Researcher: The target is ribonuclease P protein component 2 from Archaeoglobales: MKGLPPSLRSRKRYIAFRIIAEKKIDERSLSRALSEKMLSLFGECFAASGLRLEAFDGERGIVRCYREALDKVMVALTLMTHVGGVRVIPLTLGVSGTIKRCKRKYLEV

The starting design is a 71-residue minibinder: MEEEELEEIAEEFIEKADSIEELRTLLKMFQFYSKRFFSEEEDEEEAKKYEKIMEKFAEKAQKLMEKEEKR

The two are predicted to dock like this:
Amino acid sequence: MKGLPPSLRSRKRYIAFRIIAEKKIDERSLSRALSEKMLSLFGECFAASGLRLEAFDGERGIVRCYREALDKVMVALTLMTHVGGVRVIPLTLGVSGTIKRCKRKYLEV
Amino acid sequence: MEEEELEEIAEEFIEKADSIEELRTLLKMFQFYSKRFFSEEEDEEEAKKYEKIMEKFAEKAQKLMEKEEKR
Repeated sequence: MKGLPPSLRSRKRYIAFRIIAEKKIDERSLSRALSEKMLSLFGECFAASGLRLEAFDGERGIVRCYREALDKVMVALTLMTHVGGVRVIPLTLGVSGTIKRCKRKYLEV
Repeated sequence: MEEEELEEIAEEFIEKADSIEELRTLLKMFQFYSKRFFSEEEDEEEAKKYEKIMEKFAEKAQKLMEKEEKR
């Protein structure tokens, strides 16, 4: 049996972001809020997005998605107004094709 | 209409924003109009310009949230 084609797993994109929030927020709440926003805006397209919060230090983070969902995830991130009742303003910093480059460029130094 | 860079226009409107909701509106407009927002291109010059604007949004957001928190 042939394995899955590489394109199903090799088209990942990593979005670096910063969150300005009125109170401290945690990774689980952020992940849930972003997923809920994706579902609200795009419905079942969310299931194919490959959305996964890869890193979050309380201020900056990286979310993964498939290339085909990149614009939707960026829109959802921009339109998110609350995380668990806490007002937030998410700011997209940039996009990279690998998590190592994304961390180096936007989270380190 | 004046032919100014989006970034210069955004900076002026950011400074004038007086509420979180105004700032959200400006951020949406800036991000949806920005070619970098939807681009996978890694042009470092454009990345630096975008990051500068995002820092101005962040500074203003912090200020407005502190202002509204005192209610």

Where does it sit?

Modeller: Its second and third helices cover target strand residues I20 and I89 to L93, and the target helix bearing M74 to L79. The loop between them reaches target R13 and K105. All structures and outcomes here are computed predictions, not assay results. Each mutant is compared with the parent sequence, the best design so far.

Researcher: Binder R24 hydrogen-bonds to the backbone of target T81 and V88, and E68 forms a salt bridge with target R87. Would R24M+E68K hurt the grip?

Modeller: Yes, it is predicted to weaken binding. M24 rests on target I89 without those hydrogen bonds, while K68 pairs with target E22 but lies near the like-charged R87. Either edit could be responsible.

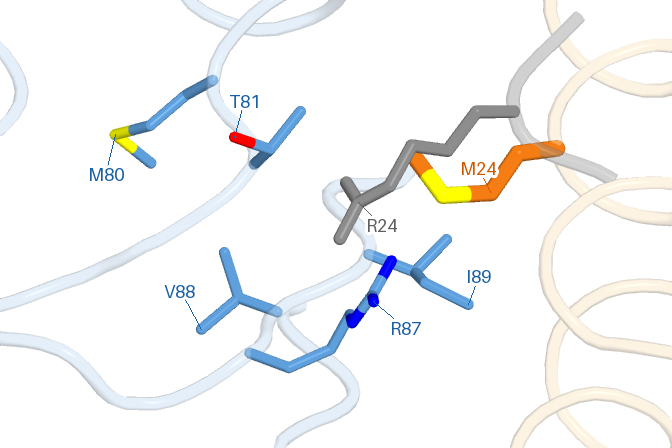
R24M beside target T81, V88 and I89, with the old side chain gray, the new one orange and target residues blue. Throughout, dashed lines are the polar contacts of just the one model drawn; some don't hold up in repeat predictions, and the text doesn't count them.

Researcher: Binder E40 packs against target R13 and pairs with its charge. Would changing it along with R24, as R24Q+E40D, strengthen the grip?

Modeller: No, the modelled grip weakens. D40 keeps the salt bridge but loses the packing, and Q24 touches target I89 without bonding to the backbone. The shorter side chains may lack reach.

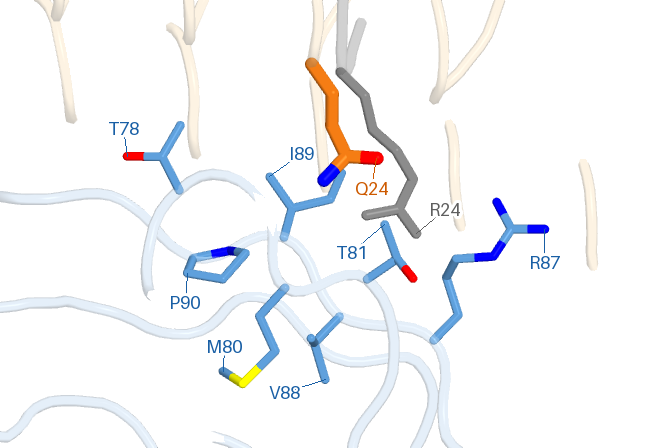
R24Q beside target T81, V88 and I89.

Researcher: Binder M65 lies against target I20 to E22 and R87 to I89, while E66 has no lasting contact. Is binding impaired by M65F+E66K?

Modeller: Not at all; predicted binding is enhanced, and this becomes the parent sequence. F65 meets the same residues and K66 stays free. The ring plausibly fills the patch better, though neither edit is tested alone.

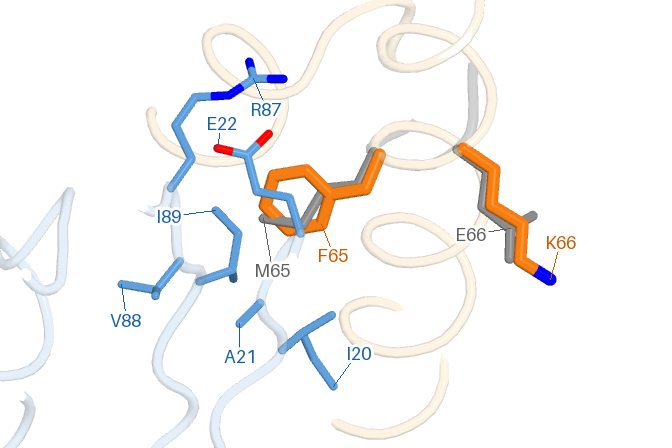
M65F+E66K with target I20 to E22 and R87 to I89.

Researcher: Binder E55 pairs with target R18, and A61 nestles against target I20 and I89. Is E55L+A61K likely to hurt the interaction?

Modeller: Yes, it is expected to hurt badly. No reliable bound structure emerges. Lysine may be too large and charged for alanine's hydrophobic niche, and leucine cannot keep the salt bridge.

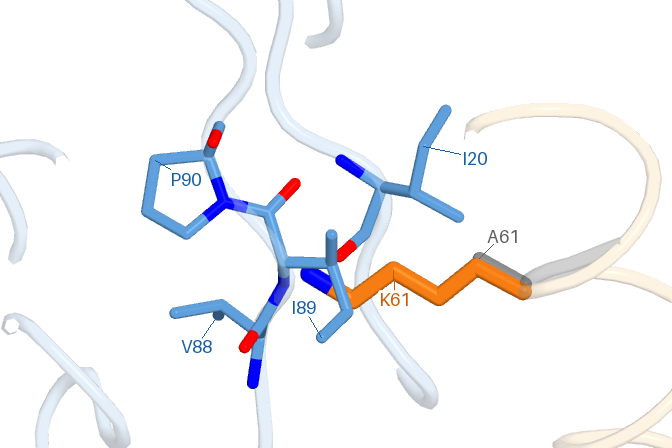
A61K laid onto the parent's pose, near target I20 and I89.

Researcher: Binder F38 touches target D71 and V75, Y50 packs against target T92 and L93 and bonds to T92's backbone, and E51 grazes target Y106. Does F38Y+Y50R+E51L bind more tightly or more loosely?

Modeller: More tightly in the prediction, so all three edits carry forward. Y38 lies against target M74, G94 and V95 and hydrogen-bonds to T92. R50 bonds to the backbone of target L93, and L51 covers target L93, Y106 and V109. Both the added hydroxyl and the hydrophobic packing may contribute.

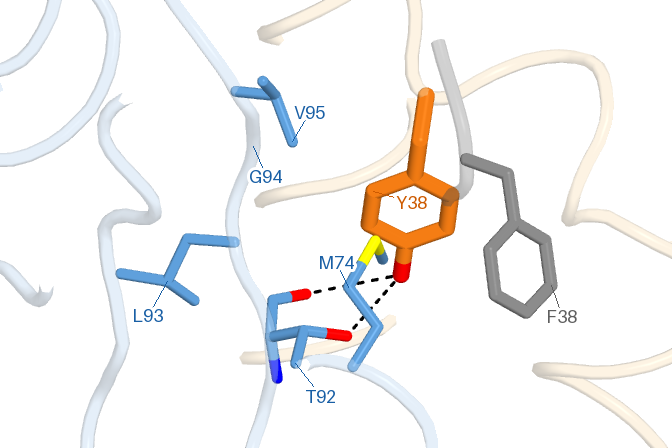
F38Y near target M74 and T92 to V95, with the old binder laid onto the new pose.

Researcher: In this parent, Q31 hydrogen-bonds to target T92, and E68 still pairs with target R87. Does Q31V+E68Y make the binder less effective?

Modeller: No, it is predicted to be about equally effective, and the parent stays. V31 only brushes target M74, T78 and T92, and Y68 skims target R87. New packing by binder F37 may offset the lost polar contacts.

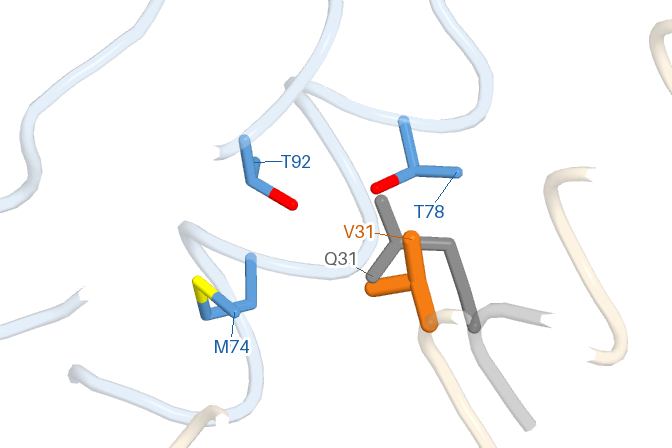
Q31V beside target M74, T78 and T92.

Researcher: Would Q31V alone, giving up that same hydrogen bond, hurt the grip?

Modeller: No, it improves the computed grip and joins the parent sequence. V31 settles against target T78, whose methyl group probably suits a small nonpolar neighbour. The comparison suggests that E68Y cancels this gain, perhaps by removing its salt bridge.

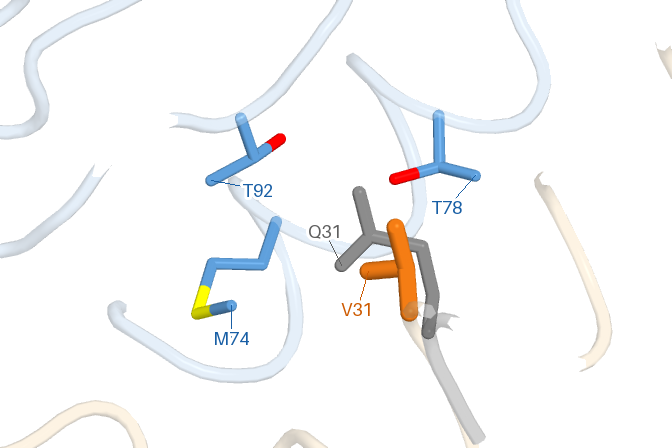
Q31V with target M74, T78 and T92.

Researcher: Binder R24 now touches target T81 and I89 and bonds to V88's backbone, while Q62 grazes target R18 and I20. Would R24H+Q62K strengthen the grip?

Modeller: No, predicted binding stays roughly level, and neither edit is kept. H24 retains the packing and bonds to the backbone of target T78, which may substitute for arginine's bond. K62 touches target I20 but approaches the positive R18.

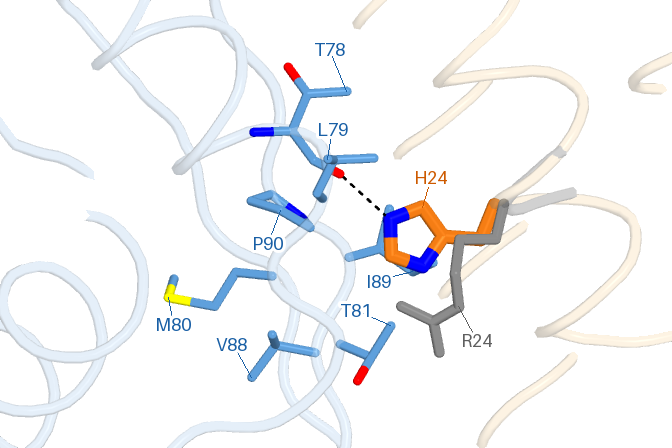
R24H beside target T78, T81 and I89.

Researcher: Binder R24, F65 and E68 all contact the target stretch from R87 to I89. Is binding impaired by R24Q+F65R+E68D?

Modeller: Yes, the prediction is severely impaired binding, with no dependable pose. Replacing the ring with a positive charge near target R87 could be costly, as could shortening the other side chains.

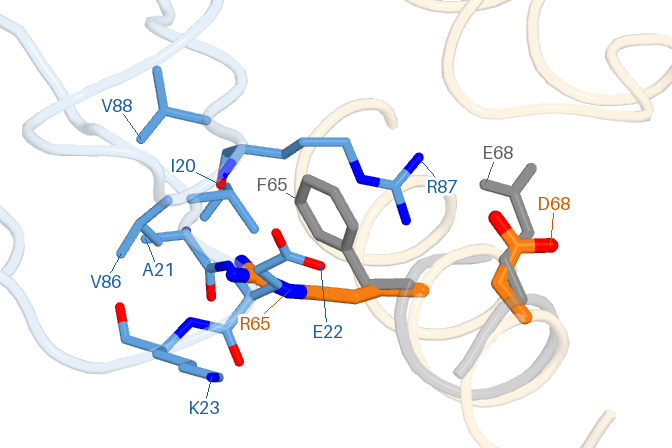
F65R+E68D laid onto the parent's pose, near target I20, E22 and R87.

Researcher: Binder Y38 bonds to the backbone of target T92, A58 touches target I20, and Q62 skims target R18 and I20. Is Y38F+A58K+Q62R likely to hurt?

Modeller: Yes, a large loss is predicted. F38 lacks the hydrogen bond and shifts toward target D71, K58 presses against target I20 and the like-charged R18, and R62 pairs with target E59. The missing hydroxyl and charge repulsion are both plausible causes.

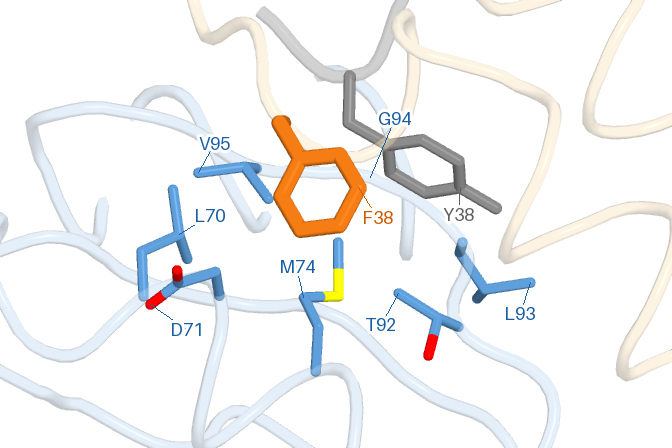
Y38F among target D71, M74 and T92 to V95.

Researcher: Binder A47 rests against target Y106. Does A47E bind more tightly or more loosely than the parent sequence?

Modeller: More loosely, as modelled. E47 gains a salt bridge to target K105 and a hydrogen bond to Y106, but binder K35, Y38 and E40 lose packing. The larger residue may unsettle the nearby loop.

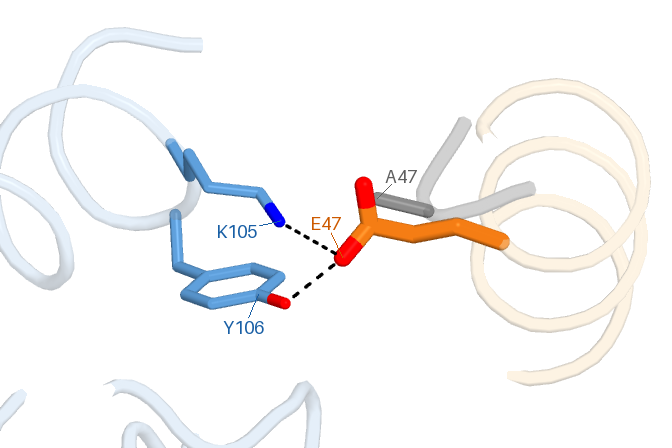
A47E beside target K105 and Y106.

Researcher: Does A47K, at that same contact with target Y106, make the binder less effective?

Modeller: Yes, it is predicted to be less effective. K47 still touches target Y106, but binder E40 and E42 lose their backbone hydrogen bonds to target K105. Since either charge does worse, size is the likelier problem.

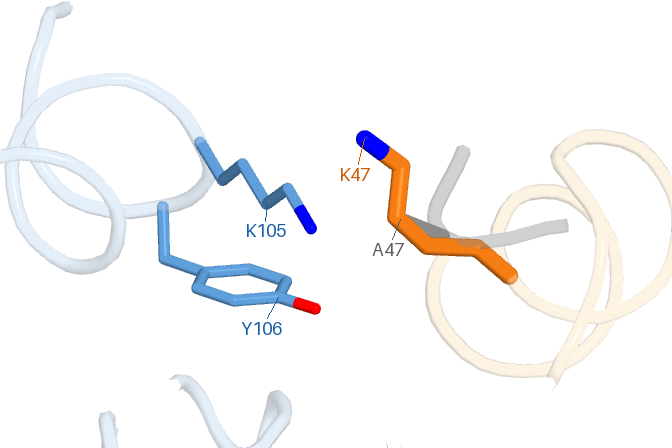
A47K beside target K105 and Y106.

Researcher: Binder L51 covers target L93, Y106 and V109. Would L51I hurt the grip?

Modeller: Yes, it weakens computed binding. I51 instead meets target T81, elsewhere on the surface, and binder E55 loses its salt bridge to target R18. This suggests a shifted pose, perhaps because isoleucine's branch near the backbone fits the original patch poorly.

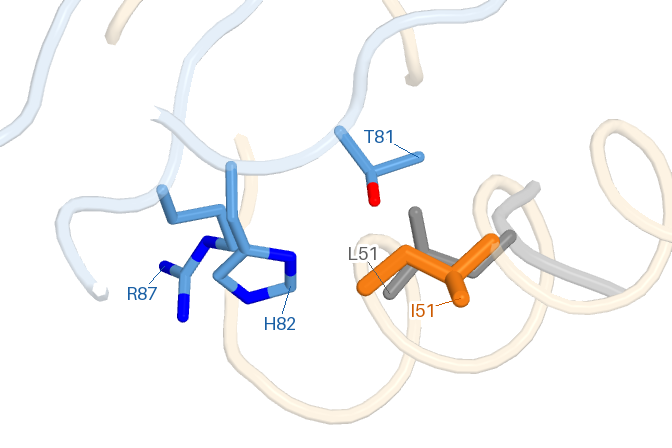
L51I near target T81, H82 and R87, with the old binder laid onto the new pose.

Researcher: Binder E12 and K52 make no persistent contact, and S39 brushes target V95 and Y106. Would E12K+S39E+K52E strengthen the grip?

Modeller: No, expected binding is about the same, and the parent stays. K12 and E52 remain free and E39 only grazes target V95, so these positions probably matter little.

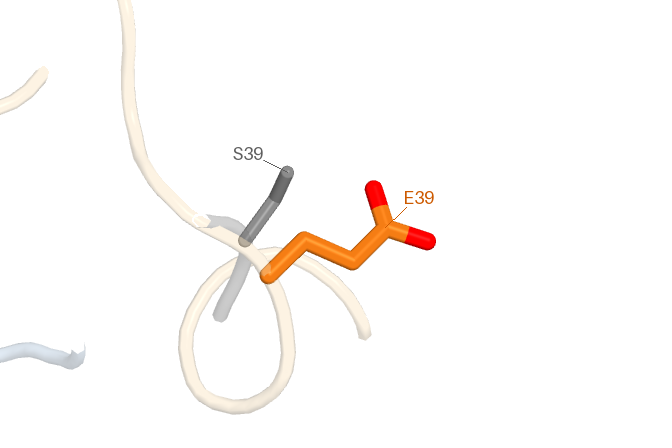
S39E, with no target residue close enough to draw.

Researcher: Binder K28 touches target L79, E42 packs against and hydrogen-bonds to target Y106, and F57 skims target L91. Is binding impaired by K28R+E42A+F57L?

Modeller: Yes, greatly, in the prediction. R28 adds contacts with target T78 and the L79 backbone, and L57 meets target L91. A42 keeps a backbone bond to target K105 but loses Y106. That loss may matter, though the contacts don't readily explain so large a drop.

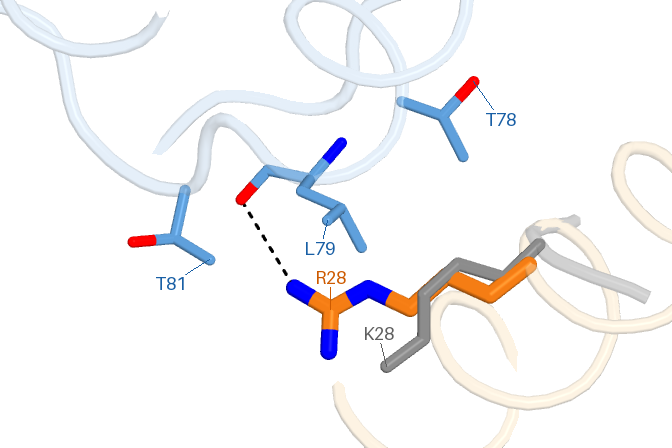
K28R beside target T78, L79 and T81.

Researcher: Binder E40 pairs with target R13, touches target S96 and bonds through its backbone to target K105. Is E40I likely to hurt the interaction?

Modeller: Yes, it is predicted to hurt. I40 lies against target R13 and S96 without either polar link, and binder Y38 loses its hold on target T92. The negative charge probably helps position the loop.

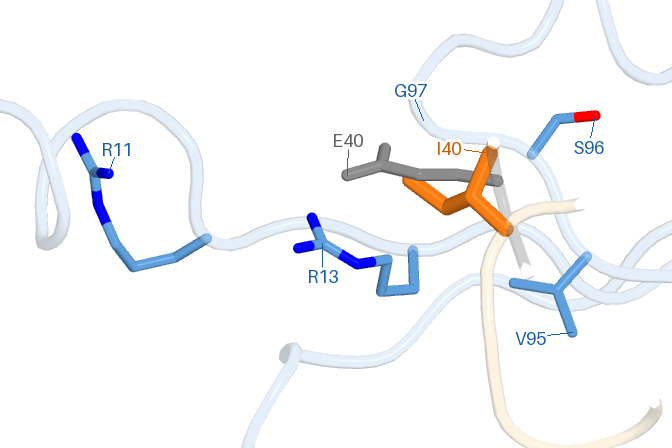
E40I beside target R13 and S96.

Researcher: Which design is best overall?

Modeller: The one carrying Q31V+F38Y+Y50R+E51L+M65F+E66K. It is predicted to bind far better than the start, with a confidently modelled interface: MEEEELEEIAEEFIEKADSIEELRTLLKMFVFYSKRFYSEEEDEEEAKKRLKIMEKFAEKAQKLFKKEEKR

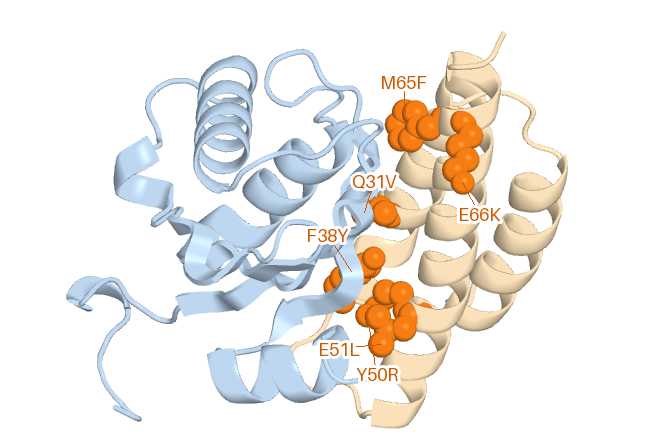
The final complex, with the target pale blue, the binder pale orange and side chains that differ from the start as orange spheres.

Researcher: What does this target want from a binder?

Modeller: The predictions favor closely fitted nonpolar side chains: valine at binder 31 against target T78, leucine at 51 against target L93 and Y106, and phenylalanine at 65 over target I20 and I89. Alanine is favored at binder 47, and probably at 58 and 61.

Around that packing, they favor hydrogen bonds to the target backbone, from binder Y38, R50 and R24, with histidine apparently tolerated at 24. They also favor glutamates at binder 40, 55 and 68, facing target R13, R18 and R87, and perhaps at 42 beside target Y106. The evidence is clearest for binder positions 31, 40, 47 and 51, where single edits are compared.

The predictions argue against long charged side chains at the alanine contacts, isoleucine at 51, and removing the loop's polar anchors. An added contact is no sure gain when neighbouring ones are lost.